The target is the DUF4351 domain-containing protein of Thiohalocapsa marina, possibly just one domain of it: MICLPAGLEVDFRQQLYAYEEQQRMPYVTTVEQAGVEKGLQQGLQQGLQQGLQQGLQQGLQRGEATILQRLLSMKFGAEAAEQYRTRIEAAEPEQLERWSERILNAETPEMIFH

The starting design is a 63-residue minibinder: SMLIYLRALFAARRAPRAVQRARRRQQRNQGDGDDEDAGNREFLRAVRRAQRAQQRVRDLLDQ

Predicted starting complex, target first:
Amino acid sequence: MICLPAGLEVDFRQQLYAYEEQQRMPYVTTVEQAGVEKGLQQGLQQGLQQGLQQGLQQGLQRGEATILQRLLSMKFGAEAAEQYRTRIEAAEPEQLERWSERILNAETPEMIFH
Amino acid sequence: SMLIYLRALFAARRAPRAVQRARRRQQRNQGDGDDEDAGNREFLRAVRRAQRAQQRVRDLLDQ
Repeated sequence: MICLPAGLEVDFRQQLYAYEEQQRMPYVTTVEQAGVEKGLQQGLQQGLQQGLQQGLQQGLQRGEATILQRLLSMKFGAEAAEQYRTRIEAAEPEQLERWSERILNAETPEMIFH
Repeated sequence: SMLIYLRALFAARRAPRAVQRARRRQQRNQGDGDDEDAGNREFLRAVRRAQRAQQRVRDLLDQ
């Protein structure tokens, strides 16, 4: 599951991104301080965006696996769903996509997973 | 019905792809003031849509 870090709030992020800190940190020349703060802000933003992208992708992939598990249970029963659960949880994204396309028309679980 | 779950599944599949495309456009606009701001807003919109798709999946699975 991904949330924006709203629990650490926009106020915290704005403060962290240092509109205020540039004026309160007298430890290097102004040019060097601006360069360090810009580099840190850019790295933090890029890392946050990459983390959000990766977490969304992983969370939606897990959601896809869980939906497939639910559909398998609805269509073929709980025992069939449990039989394939580990395989579904270990699946690559391409496998999950292929299996979810098959389940609507599959008459047996084996038709999904071959 | 299965169609509700399949619709949620297809939305969940589309969302990471849309975020990835928005991030690529954002990276191409990096350093170009007005275009960088627009790219940032587009990326955040894509993330919010993906979060809504993810929430719909969770809501369905909690029933």

The target site is helical, running from a glutamine-rich stretch past Leu56, Leu60, Ile67 and Arg70 to a patch around Glu97 and Leu104. The binder's first helix follows this surface, and its second adds contacts from Phe43 to Leu61. All structures and outcomes here are computed, not measured. Each round makes substitutions in the parent sequence, the best binder so far.

What do p.Leu6Met and p.Leu9Trp do to the starting design?

Predicted affinity decreases. Binder Leu6 originally meets target Leu71 and Leu104, and binder Leu9 meets target Glu64 and Ile67. The variant cannot be placed reliably, so crowding by the large tryptophan is only a possibility.

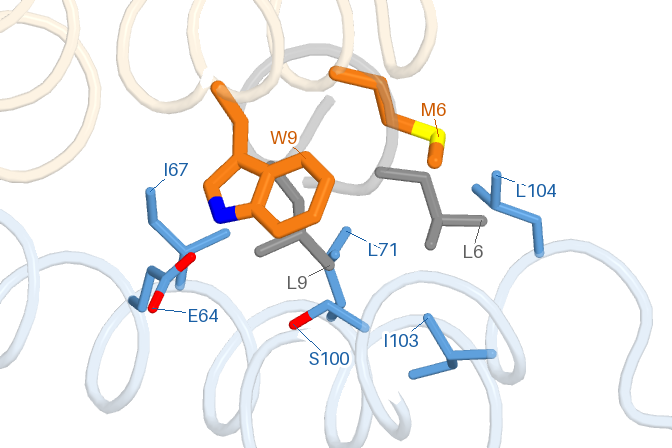
Substitutions p.Leu6Met and p.Leu9Trp (old side chains gray, new orange) with target Ile67, Leu71 and Leu104 (blue). Here and below, any dashes link polar atoms that lie close in one sampled model; some don't hold up in repeat predictions, and the text doesn't count them.

How does p.Ser1Met with p.Leu9Met fare?

Predicted affinity is about unchanged. Flexible Met9 extends leucine's contacts to target Leu68, Leu71 and Ser100, while binder residue 1 still only grazes target Met74. The wider contact brings no evident gain, and the parent sequence stays.

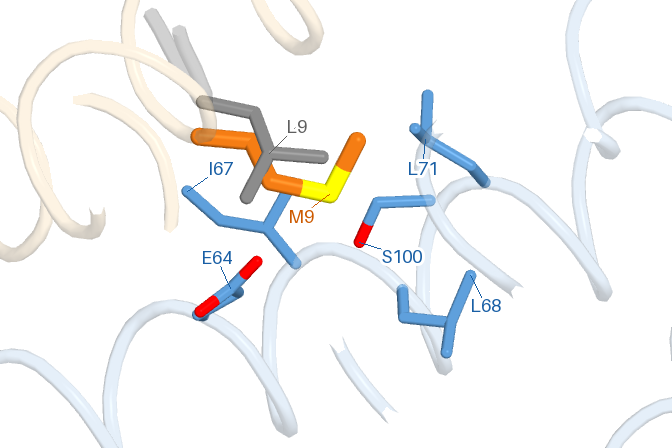
Substitution p.Leu9Met with target Glu64, Ile67, Leu68, Leu71 and Ser100.

What follows from p.Phe43Arg and p.Gln63Arg?

The pair underperforms in silico, with no dependable binding mode. Binder Phe43 had rested on target Gln49, whereas binder Gln63 had no stable partner, making loss of the aromatic ring the likelier cause.

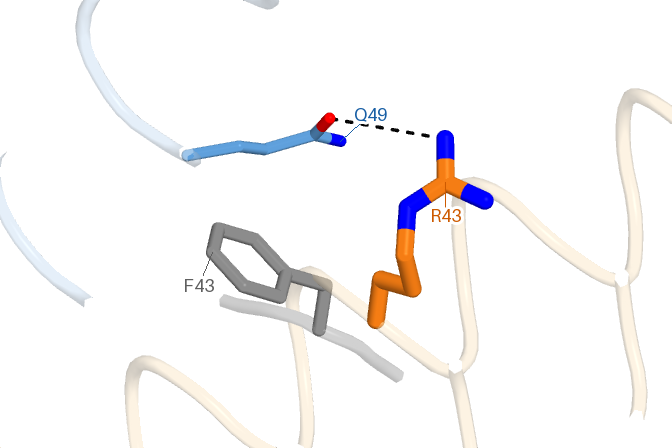
Substitution p.Phe43Arg with target Gln49.

How does the calculation treat p.Tyr5His and p.Gln20Lys?

It favors them, and both enter the parent sequence. The smaller His5 keeps tyrosine's packing against target Ile67, Arg70, Leu71 and Met74, though not its hydrogen bond to Arg70. Binder Lys20 lays its long side chain against target Gln53, which glutamine only brushed. Either change could supply the gain.

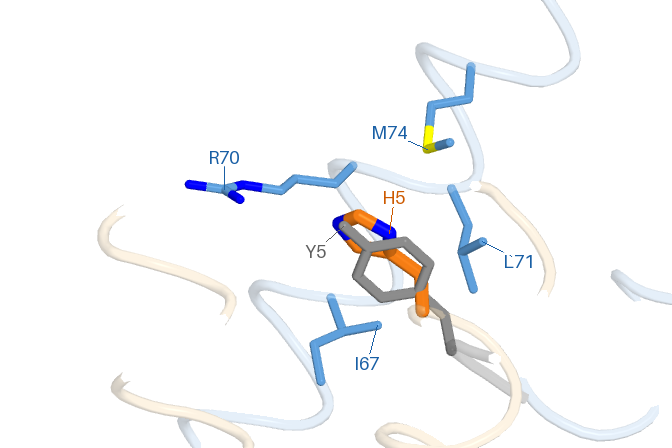
Substitution p.Tyr5His with target Ile67, Arg70, Leu71 and Met74.

What happens with p.His5Leu and p.Arg23Gln?

Predicted affinity decreases sharply, and no trustworthy complex emerges. Leucine removes a polar ring beside target Arg70. Glutamine shortens and neutralizes binder Arg23, which had hydrogen-bonded to target Gln49 and the Gln46 backbone. Both losses may matter.

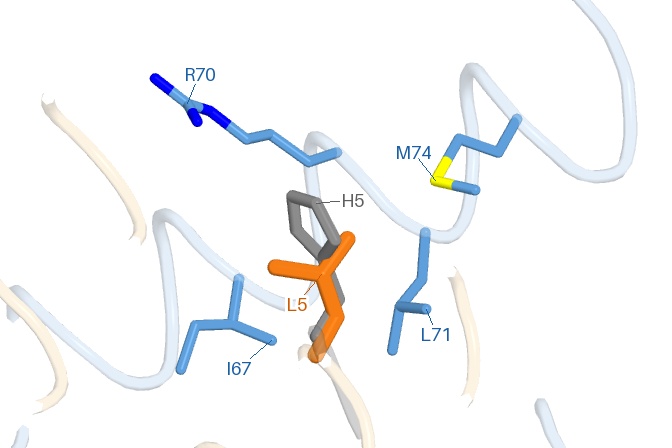
Substitution p.His5Leu with target Ile67, Arg70, Leu71 and Met74.

Where do p.Arg13Asn and p.Ala15Ile lead?

This variant greatly underperforms in silico, and its placement is uncertain. Short, neutral asparagine cannot reproduce the salt bridge from binder Arg13 to target Glu101. That may explain the drop, although isoleucine also adds bulk near target Leu60.

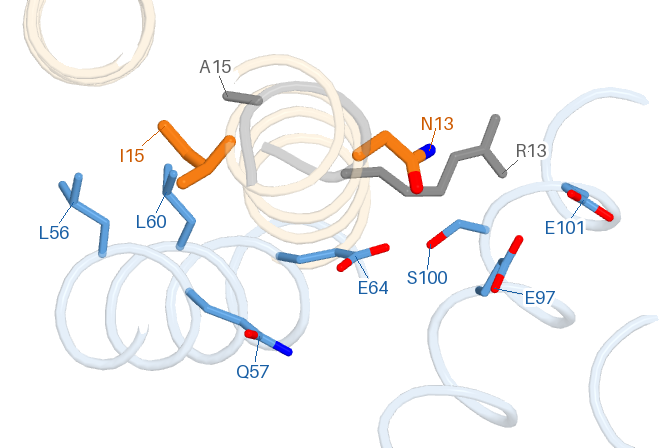
Substitutions p.Arg13Asn and p.Ala15Ile, overlaid on the parent's pose, with target Leu60, Glu97 and Glu101.

What is the effect of p.Lys20Phe and p.Gln63Phe?

They are strongly disfavored by the calculation. The replaced residues lie by target Gln53 and Arg70, respectively, polar surroundings that may suit phenylalanine poorly. Without a credible model of the complex, this remains conjecture.

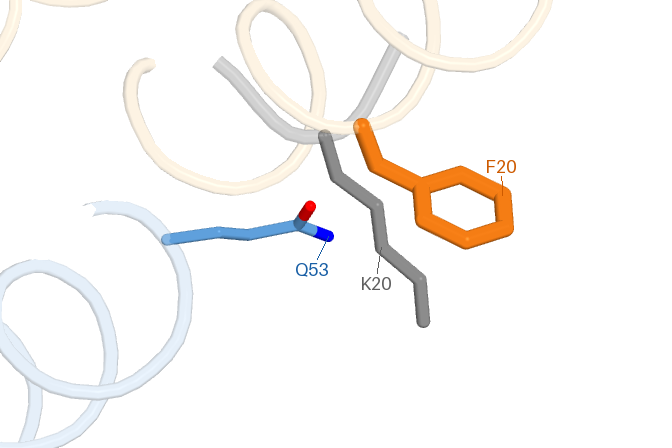
Substitution p.Lys20Phe with target Gln53.

How do p.Gln26Asn and p.Leu61Asp compare with the parent sequence?

They roughly tie in silico and are not kept. Binder Asn26 preserves the hydrogen bond to target Gln49. Binder Asp61 exchanges packing against target Arg70 for a salt bridge, so charge pairing may compensate for the lost hydrophobic surface.

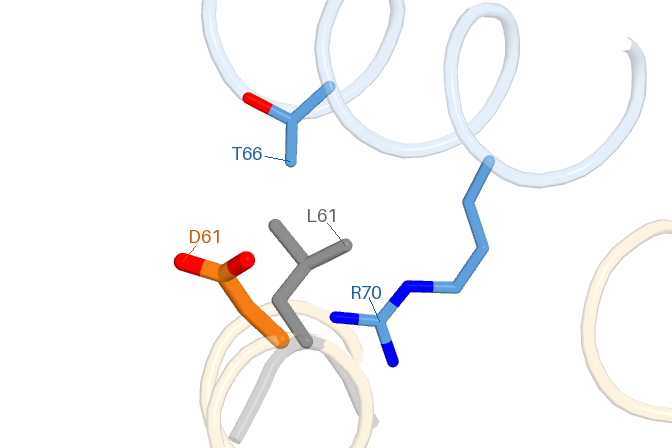
Substitution p.Leu61Asp with target Thr66 and Arg70, the old binder overlaid on the new pose.

And if p.Gln26Asn comes with p.Phe43Leu?

Predicted affinity decreases steeply, leaving the binding mode unresolved. Since Asn26 was tolerated in the previous round, suspicion falls on binder Leu43, which lacks the flat ring that lay against target Gln49.

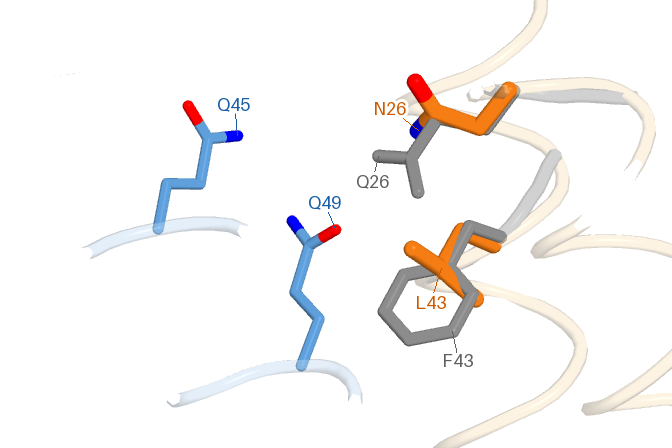
Substitutions p.Gln26Asn and p.Phe43Leu, overlaid on the parent's pose, with target Gln45 and Gln49.

What comes of p.Pro16Val and p.Ala38Arg?

Predicted affinity increases greatly, and both are carried forward. Binder Val16 contacts target Leu56 and Leu60, where proline met Gln57 and Leu60. Elsewhere, binder Met2 gains target Leu104, and binder Leu6 and Phe10 gain target Ser100, while some contacts lapse, including binder His5 with target Met74.

Valine offers a hydrophobic match to the leucines and restores the backbone hydrogen-bond donor that proline lacks, plausibly steadying the helix. Binder Arg38 makes no lasting target contact, but an indirect contribution cannot be excluded.

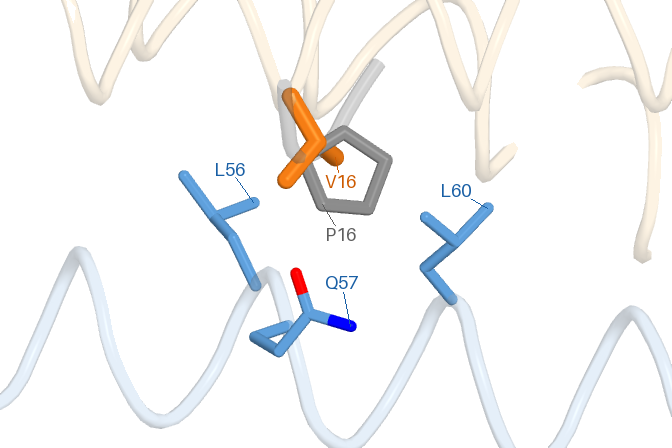
Substitution p.Pro16Val with target Leu56, Gln57 and Leu60.

What do p.Lys20Met and p.Gln54Glu bring?

Predicted affinity holds about level, so neither is adopted. Binder Met20 lies against target Gln53 and Gln57 without lysine's hydrogen bond. Binder Glu54 moves a hydrogen bond from the backbone of target Leu56 to that of Leu60 and adds packing. These exchanges may balance.

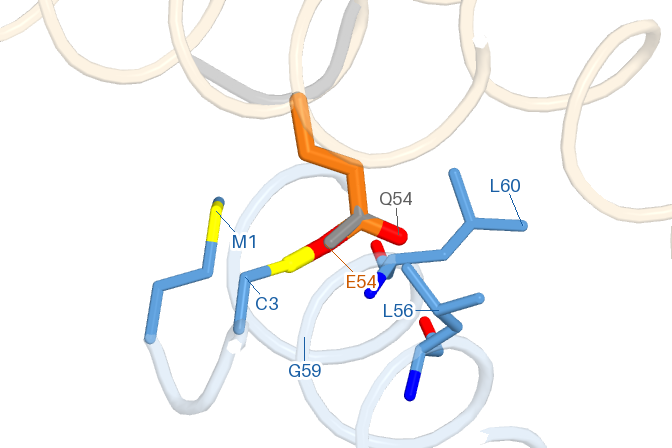
Substitution p.Gln54Glu with target Leu56, Gly59 and Leu60, the old binder overlaid on the new pose.

How does p.Val16Ile with p.Arg23Gln perform?

It underperforms in silico. Binder Ile16 touches the same leucines as valine, but Gln23 loses arginine's hydrogen bonds to target Gln46 and Gln49. Binder Gln26 also loses its bond to target Gln49. The weakened polar network is the more apparent explanation.

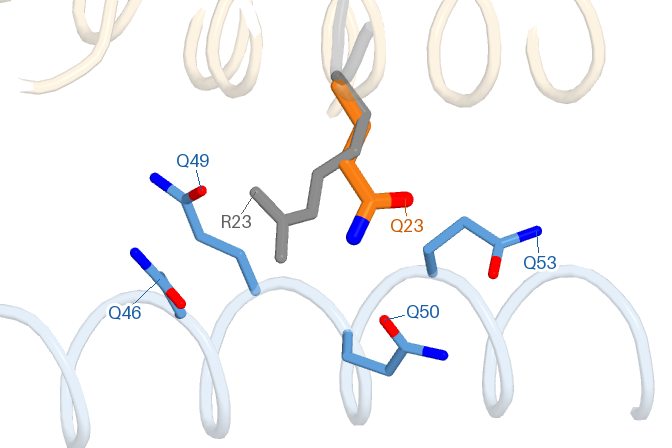
Substitution p.Arg23Gln with target Gln46, Gln49, Gln50 and Gln53.

What about p.Leu3Ile and p.Ala12Leu?

The calculation has no real preference, and the parent sequence stands. The larger binder Leu12 reaches target Leu60 more fully, while binder Ile3 draws away from target Leu104 and binder Arg23 loses hydrogen bonds. Gains and losses seem to cancel.

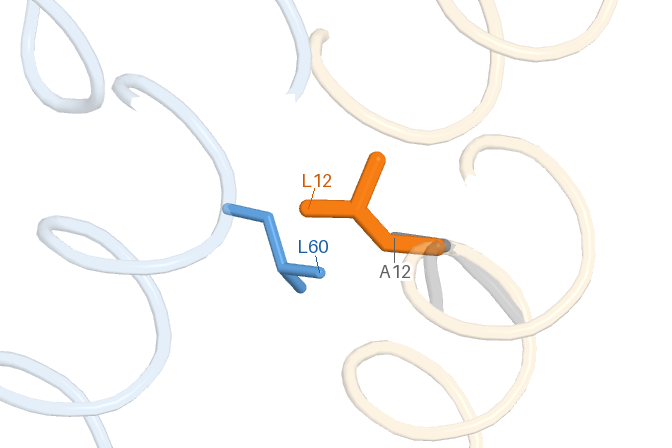
Substitution p.Ala12Leu with target Leu60, the old binder overlaid on the new pose.

What results from p.Leu61Asn and p.Gln63Asn?

Predicted affinity decreases. Both asparagines make backbone hydrogen bonds to target Arg70, but binder residue 61 stops packing against target Ile67 and Arg70. Unlike the earlier aspartate, asparagine offers no compensating charge, which may account for the difference.

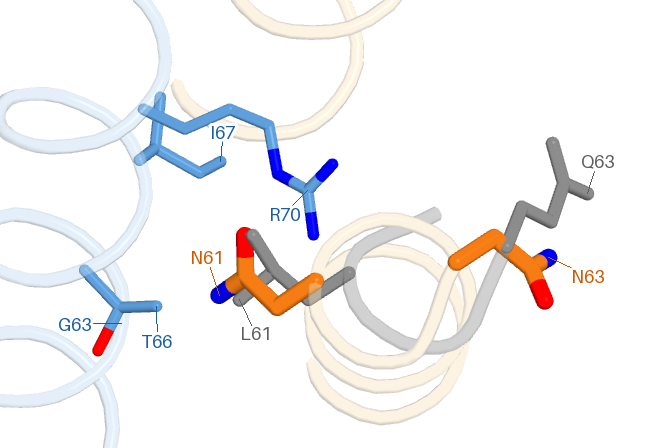
Substitutions p.Leu61Asn and p.Gln63Asn with target Thr66, Ile67 and Arg70.

How does the design respond to p.Leu3Glu and p.Gln30Ala?

It performs much the same in silico, and neither is retained. Binder Glu3 still leans on target Leu104, while binder Ala30 gives up a hydrogen bond to target Gln46. Neither original side chain appears essential.

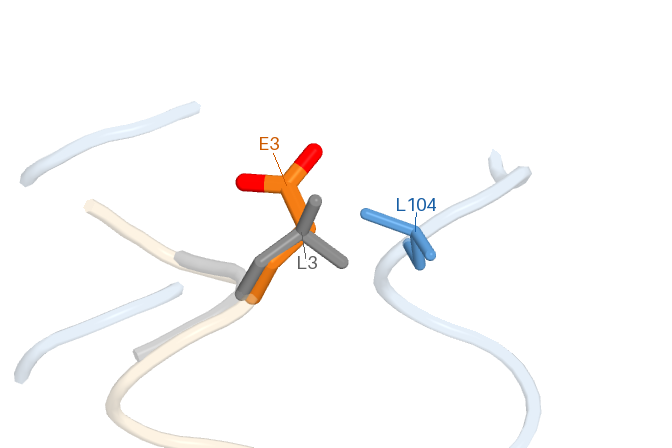
Substitution p.Leu3Glu with target Leu104.

What is the verdict on p.Lys20His and p.Leu61His?

The pair is disfavored by the calculation. Binder His20 adds a hydrogen bond to target Gln53, yet binder His61 forfeits packing against target Ile67 and Arg70. The resemblance to the asparagine variant points toward position 61.

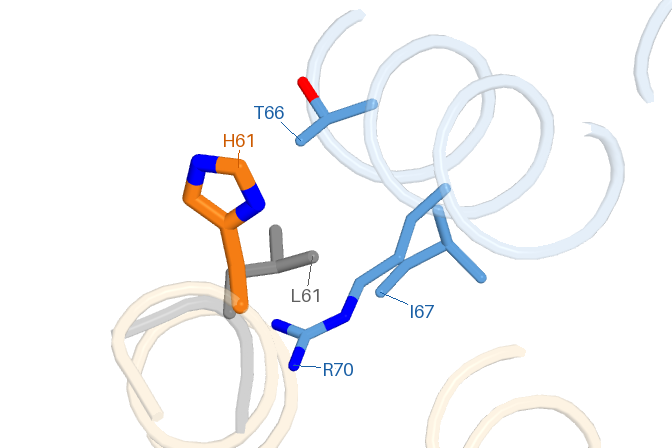
Substitution p.Leu61His with target Thr66, Ile67 and Arg70.

Where do p.His5Met and p.Arg17Asn leave the design?

Predicted affinity scarcely moves, and the parent sequence remains. Binder Met5 keeps target Arg70 but loses Ile67 and Leu71, and binder Asn17 abandons the salt bridge to target Glu97. New second-helix contacts with target Tyr19 and Leu52 may offset this.

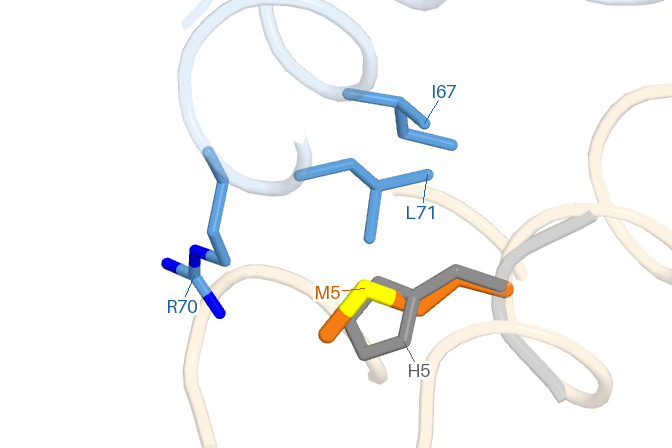
Substitution p.His5Met with target Ile67, Arg70 and Leu71, the old binder overlaid on the new pose.

How do p.Leu9Ile and p.Arg13His turn out?

They underperform in silico. Binder Ile9 retains leucine's partners. Binder His13 hydrogen-bonds to target Glu64, but arginine's salt bridges to target Glu64 and Glu101 disappear. A shorter, mostly neutral side chain probably serves this acidic patch less well.

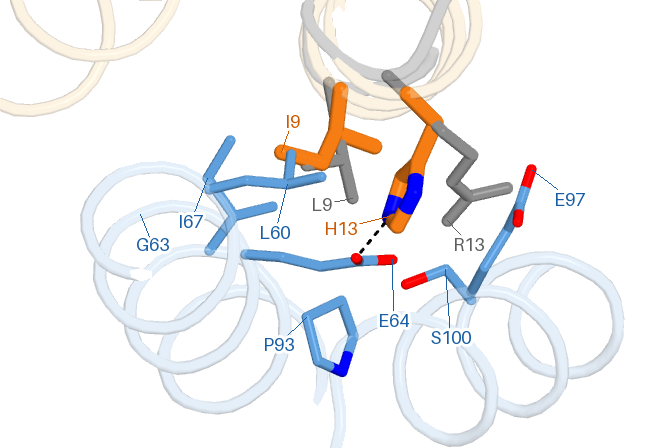
Substitutions p.Leu9Ile and p.Arg13His with target Leu60, Glu64, Ile67 and Glu97.

What happens under p.Leu9Asn and p.Phe43His?

Predicted affinity is similar, and the pair is set aside. Binder residue 9 moves from target Glu64 and Ile67 to Leu104, and binder residue 43 from target Gln49 to Gln53 and Gln57. Because the binder sits differently, the tie says little about tolerance in the original arrangement.

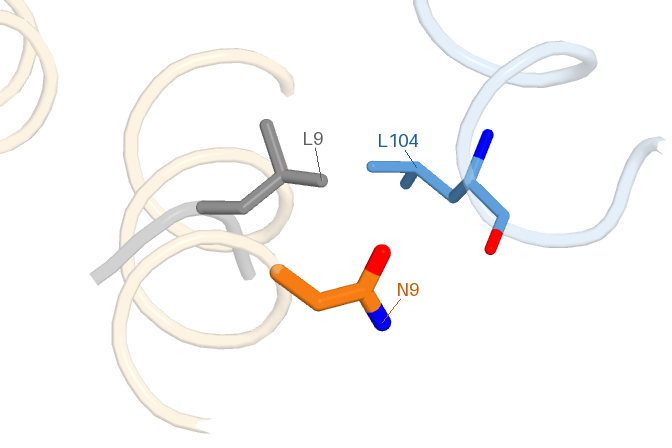
Substitution p.Leu9Asn with target Leu104, the old binder overlaid on the new pose.

The best design carries p.Tyr5His, p.Pro16Val, p.Gln20Lys and p.Ala38Arg, has a confidently modelled interface and far outperforms the start in silico: SMLIHLRALFAARRAVRAVKRARRRQQRNQGDGDDEDRGNREFLRAVRRAQRAQQRVRDLLDQ

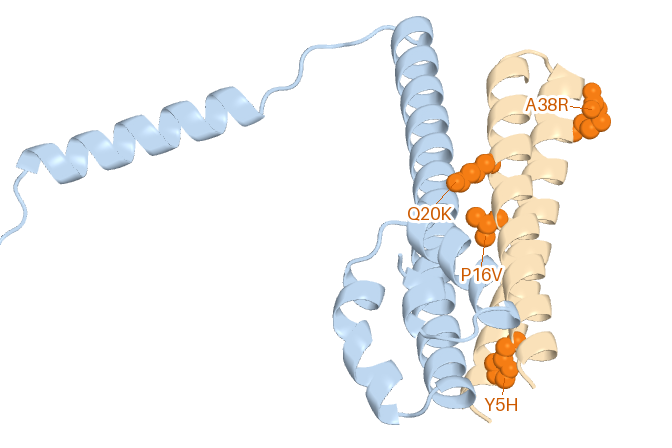
The final complex, with the target pale blue, the binder pale orange and changed side chains as orange spheres.

The predictions favor a binder that matches each zone of this target, though paired substitutions leave individual roles inferred. Hydrophobic binder residues Met2, Leu6 and Leu9, joined by His5, cover the patch around target Ile67, Leu71 and Ile103. Valine rather than proline at binder position 16 meets target Leu56 and Leu60 and accompanies the largest gain.

Long, positive side chains suit the polar zones: binder Arg13 for target Glu64 and Glu101, and binder Lys20 and Arg23 for the glutamine-rich stretch, with methionine also tolerated at 20. On the binder's second helix, the calculations favor Phe43 against target Gln49, and either leucine's packing or aspartate's charge at 61 beside target Arg70.

Changes to avoid, judging by the disfavored pairs, are shortening binder Arg13 or Arg23, tryptophan at 9, aromatic rings at 20, leucine or arginine at 43, and asparagine or histidine at 61.